# Mutating a minibinder against the GcrA cell cycle regulator from Halomonas

Target sequence: MASNREWTTIEVATLRHGYERGLSAQCIGDMLGRTKGSVHRMASKLGIRSARSDPRVAVEAFLKQQGKPLSEVIDWYQSRALARCDLAADIGIDGATLKRFIPPDVWQSWPHYTIGRQLAAEQRRA

Starting binder sequence: MSPEERGQRIARMLARQVRDALQFLRTSKPSPENLILRRKYQEIYDFYYDVLADAGFLEELREATR

Computed backbone of the complex, before any changes:
Amino acid sequence: MASNREWTTIEVATLRHGYERGLSAQCIGDMLGRTKGSVHRMASKLGIRSARSDPRVAVEAFLKQQGKPLSEVIDWYQSRALARCDLAADIGIDGATLKRFIPPDVWQSWPHYTIGRQLAAEQRRA
Amino acid sequence: MSPEERGQRIARMLARQVRDALQFLRTSKPSPENLILRRKYQEIYDFYYDVLADAGFLEELREATR
């Protein structure tokens, strides 16, 4: 239960690749059984920077995984009654940041409520 | 537990994640619900594959991806 146990090569690889993909220090810590602070300190020690600070990278990575442009992704989320906050969470950025990538008229017409998640779950049952 | 033992235990956990993700991707059909889950499992597969490869656990990868 020592909090100062040595970081193994696979743990460092997990941190490096996770930060590259925009995973949070908390997420990586949960994977490794380490605190967020422990992950942050190791990243600083090794000079490993999180891609999370560059939202363009996060959005581009997500769209590459989806295999389609943002407009089609938005259409799918809206057709399933998913909120704009659901897309932001799936990308790994906050909603204010996601807003920068979406046309203002699309953004304004797209709900951000948790109610949208409840409605989407009910529609999936139908 | 030694660092080597901890590293090996982590590697086995990640390899299981690779195998499970790959099995889901091989057995699921495209559907509105499956597209999100398939995307998430593809992310899990790619992530842990790269970690295991970078850390040198190539035998575990070969077994997990058989």
């Amino acid at each position: 239960m020592a909090s100062n146990r040595e970081w193994t090569t696979i743990e460092v690889a997990t941190l490096r690749h996770g930060y590259e993909r925009g995973l949070s220090a908390q997420c990586i810590g949960d994977m490794l059984g380490r605190t967020k602070g422990s992950v942050h300190r190791m990243a600083s020690k090794l000079g490993i920077r999180s891609a999370r600070s560059d939202p363009r990278v996060a959005v581009e990575a997500f769209l590459k995984q989806q295999g389609k442009p943002l407009s089609e992704v938005i259409d799918w989320y809206q057709s399933r009654a998913l909120a704009r906050c659901d897309l932001a969470a799936d990308i790994g950025i906050d909603g204010a940041t996601l807003k920068r990538f979406i046309p203002p008229d699309v953004w304004q017409s797209w709900p951000h409520y948790t109610i949208g998640r409840q409605l989407a779950a009910e529609q999936r049952r139908a | 537990m030694s660092p080597e033992e901890r590293g090996q235990r982590i590697a086995r956990m990640l390899a299981r994640q690779v195998r499970d993700a790959l099995q889901f991707l091989r057995t699921s059909k495209p559907s509105p619900e499956n597209l999100i889950l398939r995307r998430k499992y593809q992310e899990i597969y790619d992530f842990y594959y790269d970690v295991l490869a970078d850390a040198g656990f190539l035998e575990e990868l070969r077994e997990a991806t058989r």

All structures and binding outcomes here are computed predictions, not measurements.

## Glu43Gly and Asp50Asn

With Glu43Gly and Asp50Asn, both in the binder's second helix, the modelled interaction gets stronger, and this variant becomes the incumbent. Asp50 lies against the target's His17 and forms a salt bridge with its Arg21, whereas neutral Asn50 only grazes His17. Position 43 brushes target Gln65 both before and after. These contacts do not explain the gain, and neither mutation can be credited alone.

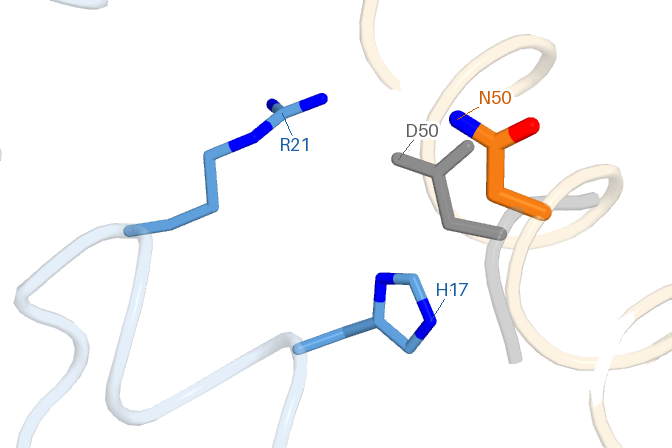
Asp50Asn beside target His17 and Arg21, with the old side chain gray, the new one orange and target residues blue. Only one of the repeated predictions is pictured each time, with dashes for its possible hydrogen bonds; the discussion ignores those that don't recur across predictions.

## Pro3Gln and Pro32Leu

Pairing Pro3Gln with Pro32Leu sharply decreases predicted affinity. In the incumbent, Pro3 in the first helix rests on target Glu6, while Pro32 in the second makes no lasting contact. The variant has no reliable binding pose. Proline restricts the backbone, so either mutation might disturb the binder's shape.

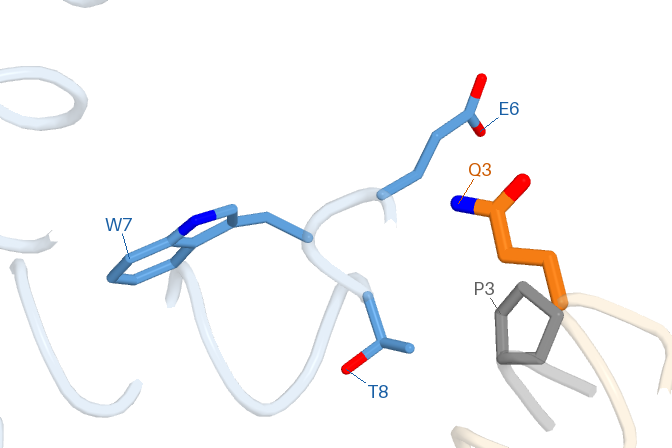
Pro3Gln with target Glu6, Trp7 and Thr8.

## Leu35Phe

Leu35Phe, in the second helix, is computed to be unfavorable. Leucine only skims target Gln66 and Lys68, and the larger ring packs against both. However, the backbone hydrogen bond from binder Glu33 to target Trp76 disappears, which may outweigh the added packing.

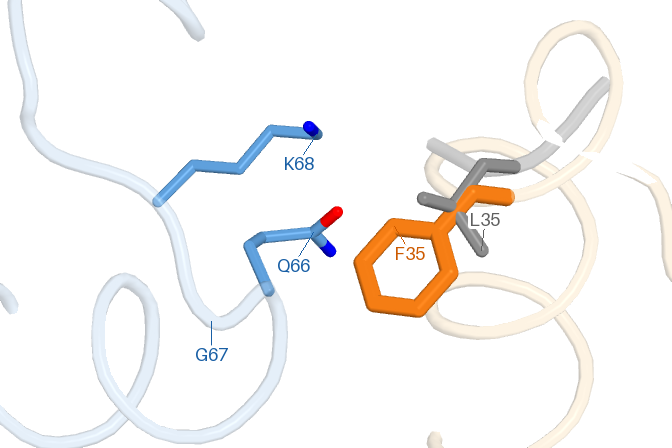
Leu35Phe near target Gln66, Gly67 and Lys68.

## Arg6Gly

The modelled interface deteriorates severely with Arg6Gly, in the first helix. Although close to the target's positive Arg5 and Arg34, binder Arg6 packs against that Arg5, hydrogen-bonds to the backbone of target Glu6 and forms a salt bridge with target Glu11. Glycine leaves the pose uncertain, suggesting that the arginine side chain helps position the binder.

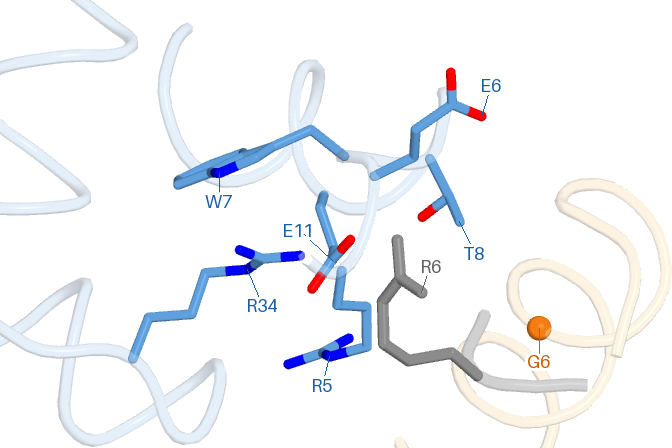
Arg6Gly among target Arg5, Glu6, Glu11 and Arg34.

## Phe47Arg

Phe47Arg makes the modelled interaction much weaker. From the second helix, Phe47 nestles among the target's His17, Gly18, Arg21, Leu23 and Met31. The variant cannot be placed with confidence, probably because a charged group suits neither this partly nonpolar surface nor the neighboring Arg21.

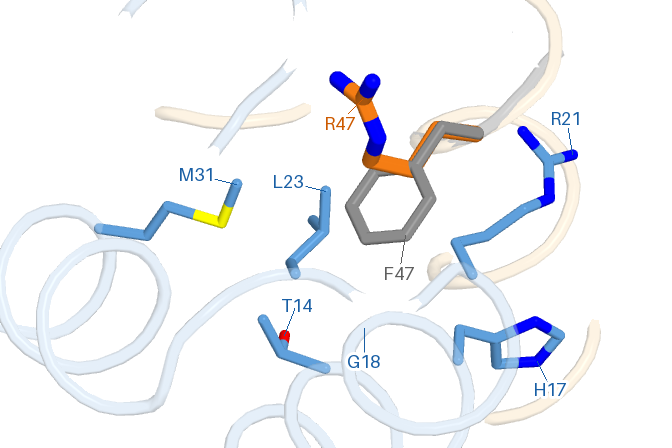
Phe47Arg laid onto the incumbent's pose, with target His17, Gly18, Arg21, Leu23 and Met31.

## Gly7Ala and Ile36Gln

Together, Gly7Ala and Ile36Gln are computed to be highly unfavorable, and no dependable pose emerges. Gly7, in the first helix, grazes target Thr8 and Ile10. Ile36, in the second, packs against target Gln66, Lys68 and Trp76, with a backbone hydrogen bond to Gln66. Crowding at position 7 or lost hydrophobic packing at position 36 could be responsible.

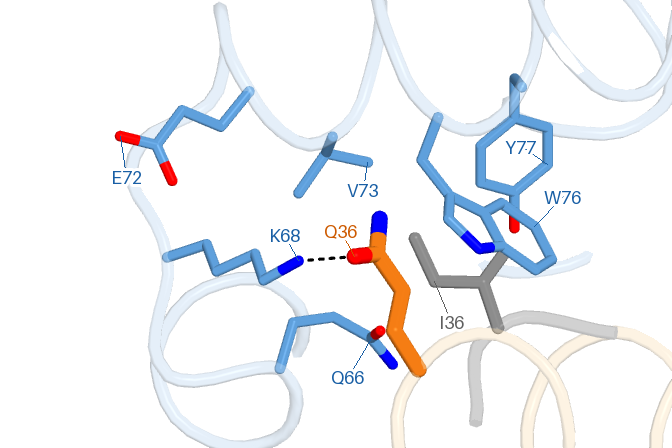
Ile36Gln with target Gln66, Lys68 and Trp76.

## Arg6Lys

Predicted affinity decreases steeply with Arg6Lys, and the binder's placement becomes uncertain. Lysine keeps the positive charge but lacks arginine's broad, flat hydrogen-bonding group. Charge alone is apparently not enough to maintain the contacts with target Arg5, Glu6 and Glu11.

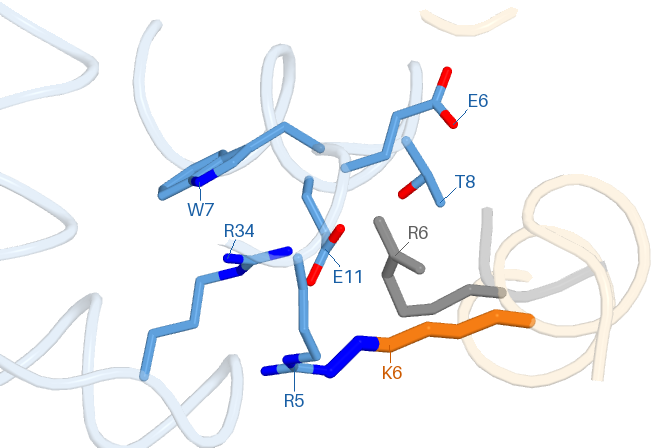
Arg6Lys near target Arg5, Glu6, Glu11 and Arg34.

## Ile36Tyr and Ala55Glu

When the second helix carries Ile36Tyr and Ala55Glu, the modelled interface deteriorates greatly, leaving no trustworthy pose. Tyrosine may be too bulky for isoleucine's place beside target Trp76. Glutamate brings a charge to where the small Ala55 rests on target Thr9 and Ile10. Their effects cannot be separated here.

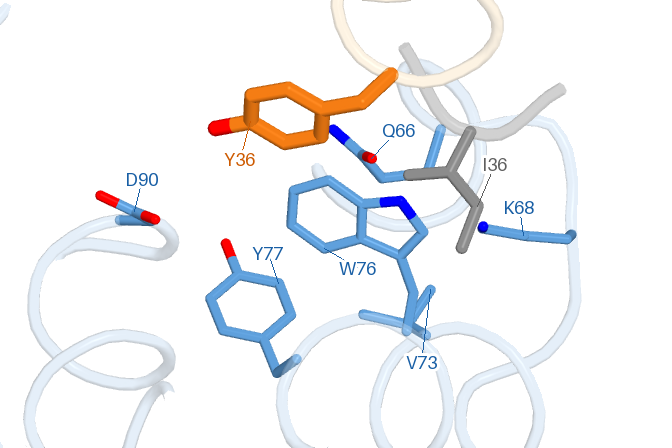
Ile36Tyr beside target Gln66, Lys68 and Trp76.

## Arg6Tyr and Asp54Gln

The variant combining Arg6Tyr and Asp54Gln has a far weaker modelled interaction and no settled pose. Tyrosine cannot reproduce arginine's salt bridge with target Glu11, while glutamine may disturb the hydrogen bond from Asp54, in the second helix, to target His17. Either or both could matter.

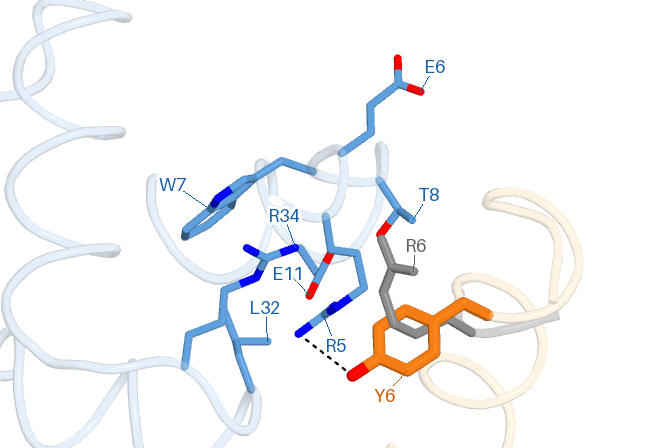
Arg6Tyr with target Arg5, Glu6, Glu11 and Arg34.

## Phe57Met

Phe57Met, in a binder loop, decreases predicted affinity. Phe57 leans on target Ile10, and the variant's pose is too uncertain to assign contacts. Methionine is also hydrophobic, so the ring's shape and rigidity may be what counts.

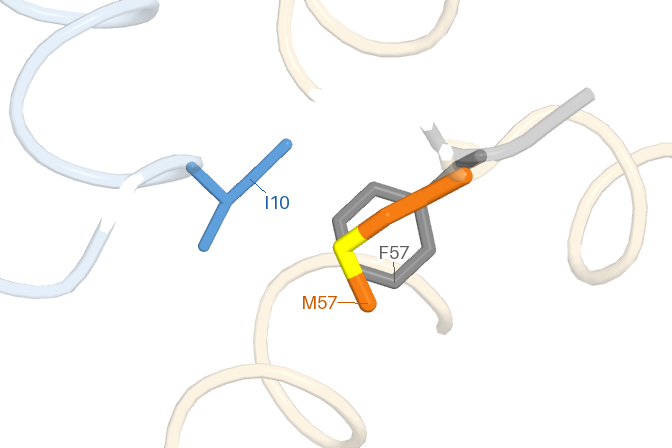
Phe57Met next to target Ile10.

## Arg39Ala

The modelled interaction gets weaker with Arg39Ala, in the second helix. Arg39 lies along target Gln65 and Gln66 and hydrogen-bonds to the latter's backbone. Alanine, presumably too short to reach, keeps no steady contact, and binder Glu33 also loses its backbone hydrogen bond to target Trp76.

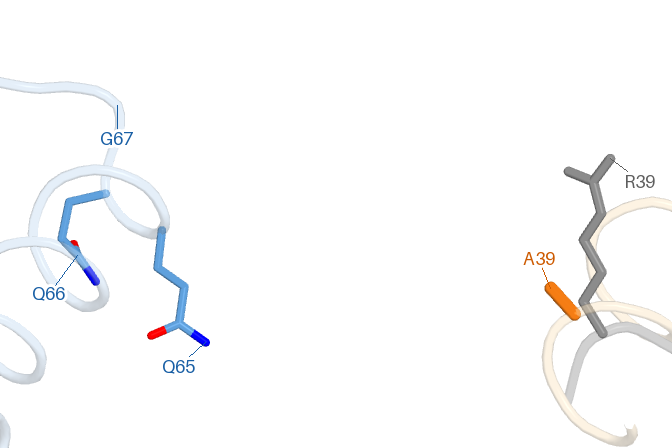
Arg39Ala alongside target Gln65, Gln66 and Gly67.

## Arg6Glu

The charge reversal Arg6Glu is computed to be unfavorable. The binder's new glutamate forms a salt bridge with target Arg5 and packs against target Thr8, replacing arginine's bonds to target Glu6 and Glu11. Farther away, binder Glu33 and Leu37 lose contacts with target Trp76, and binder Ile36 stops packing against target Gln66. The substitute salt bridge may explain why glutamate costs less than glycine or lysine.

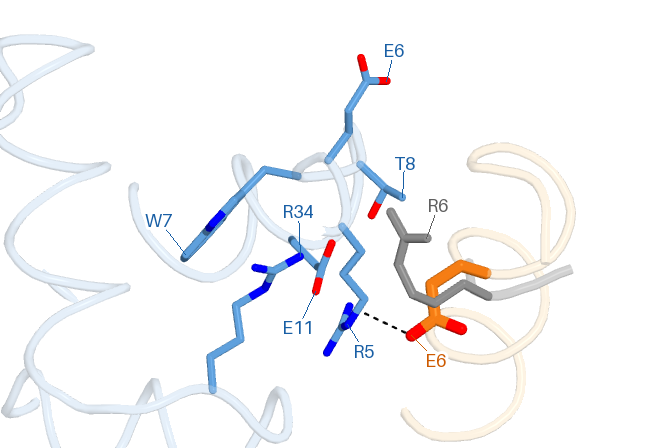
Arg6Glu among target Arg5, Thr8, Glu11 and Arg34.

## Ala11Lys

Ala11Lys brings a large decrease in predicted affinity. Ala11, in the first helix, only just reaches target Ile10, and the variant finds no convincing pose. A long, charged side chain probably fits poorly so near that nonpolar residue.

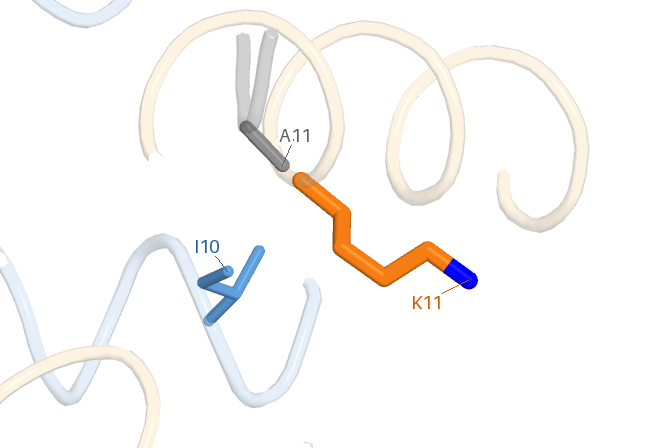
Ala11Lys beside target Ile10.

## Leu35Tyr

With Leu35Tyr, the modelled interface deteriorates. Tyrosine trades leucine's light touch on target Gln66 and Lys68 for packing against target Trp76. As with phenylalanine, binder Glu33 loses its backbone hydrogen bond to Trp76, suggesting that a ring here disturbs the local fit.

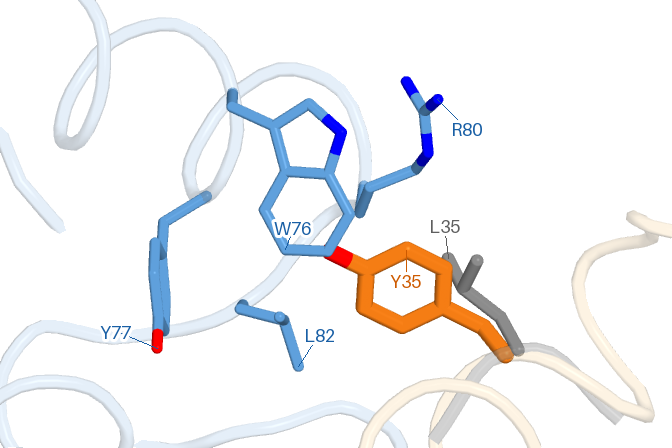
Leu35Tyr with target Trp76, Tyr77, Arg80 and Leu82, the incumbent laid onto the variant's pose.

## Val51Glu

Val51Glu is computed to be strongly unfavorable. In the second helix, Val51 fits against the target's Ile10, Ala13, Thr14 and His17. Glutamate yields no reliable pose, likely because it would bury a charge against a largely nonpolar helix face.

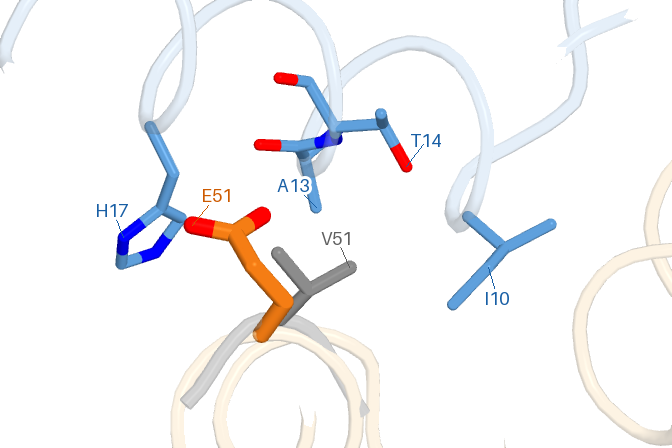
Val51Glu laid onto the incumbent's pose, with target Ile10, Ala13, Thr14 and His17.

## Leu14Tyr

With Leu14Tyr, in the first helix, the modelled interface improves greatly, and the variant becomes the incumbent. Tyrosine keeps leucine's packing against target Ile10 and adds a hydrogen bond to target Thr14. A ring tipped with a hydroxyl seems well suited to these adjacent nonpolar and polar residues.

The pose also shifts. Binder Asp54 now packs against target Ala13, binder Ile36 stops packing against target Gln66 and Trp76, and binder Glu33 loses its backbone hydrogen bond to Trp76. That bond therefore appears dispensable, and its loss may not fully explain the earlier setbacks.

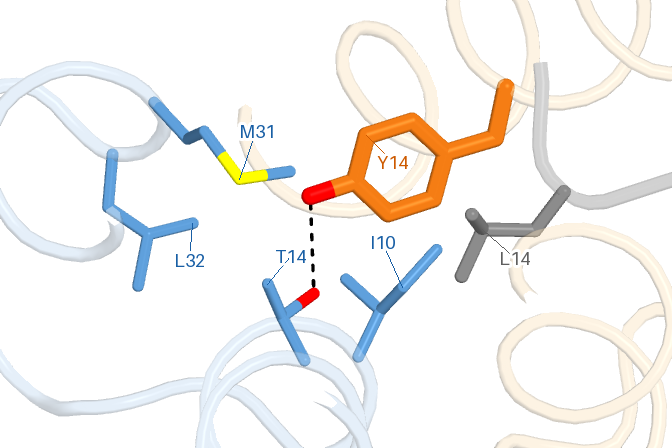
Leu14Tyr with target Ile10, Thr14, Met31 and Leu32.

## Asn50Asp

Asn50Asp, a return to the starting residue, increases predicted affinity and is carried forward. The pose shifts again. Where asparagine only brushes target His17, aspartate packs against it and regains the salt bridge with target Arg21, a plausible source of the gain. This hints that Glu43Gly drives the first variant's improvement, although the binder has since changed at position 14.

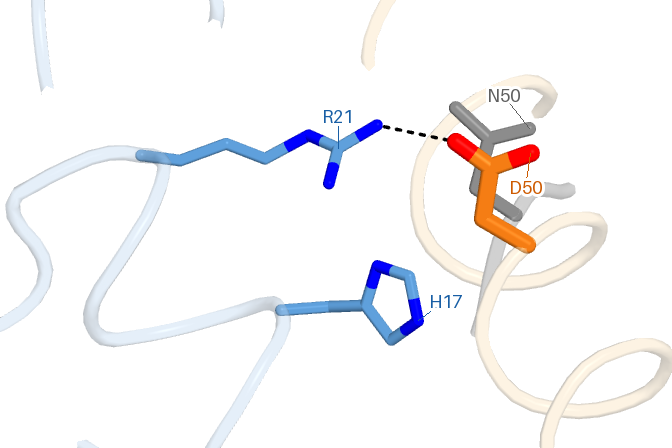
Asn50Asp beside target His17 and Arg21.

## The final design: Leu14Tyr and Glu43Gly

The best design overall is the last incumbent: MSPEERGQRIARMYARQVRDALQFLRTSKPSPENLILRRKYQGIYDFYYDVLADAGFLEELREATR

It differs from the start by Leu14Tyr and Glu43Gly. Its modelled interaction is much stronger, and its interface is predicted with confidence.

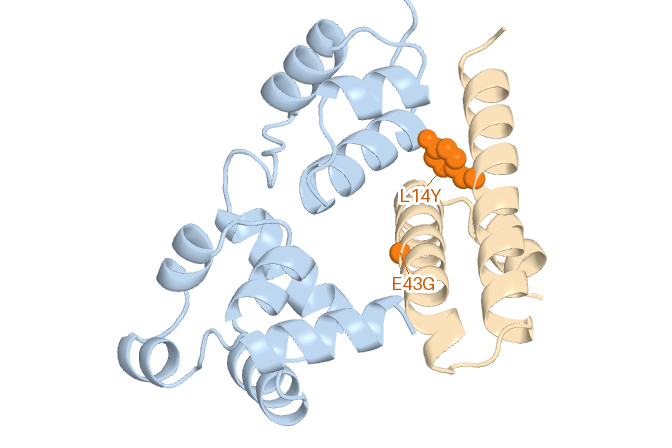
The final complex, with the target pale blue, the binder pale orange and side chains that differ from the start as orange spheres.

## What this target wants from a binder

The predictions favor hydrophobic cover for the target helix spanning Ile10 to Arg21. The binder's Ile10, Tyr14, Ala55 and Phe57 gather around target Ile10, with Tyr14 also hydrogen-bonding to target Thr14. A compact nonpolar residue at binder position 51 meets target Ala13, Thr14 and His17. An aromatic ring at 47 reaches from target His17 to Met31, which binder Tyr48 also touches.

Around this core, the models favor specific charged partners: binder Arg6 for target Glu11, binder Asp50 for target Arg21, and binder Asp54 for target Arg16 and His17, though Asp54 is never varied alone. Gly43 is retained without a clear structural explanation, and contacts near target Gln66 and Trp76 do not feature in the final interface.

On the binder, the predictions argue against lysine at 11, arginine at 47 and glutamate at 51, each of which brings charge to a nonpolar contact. They also disfavor aromatic rings at 35, trimming Arg39 to alanine, and even the seemingly conservative Arg6Lys and Phe57Met.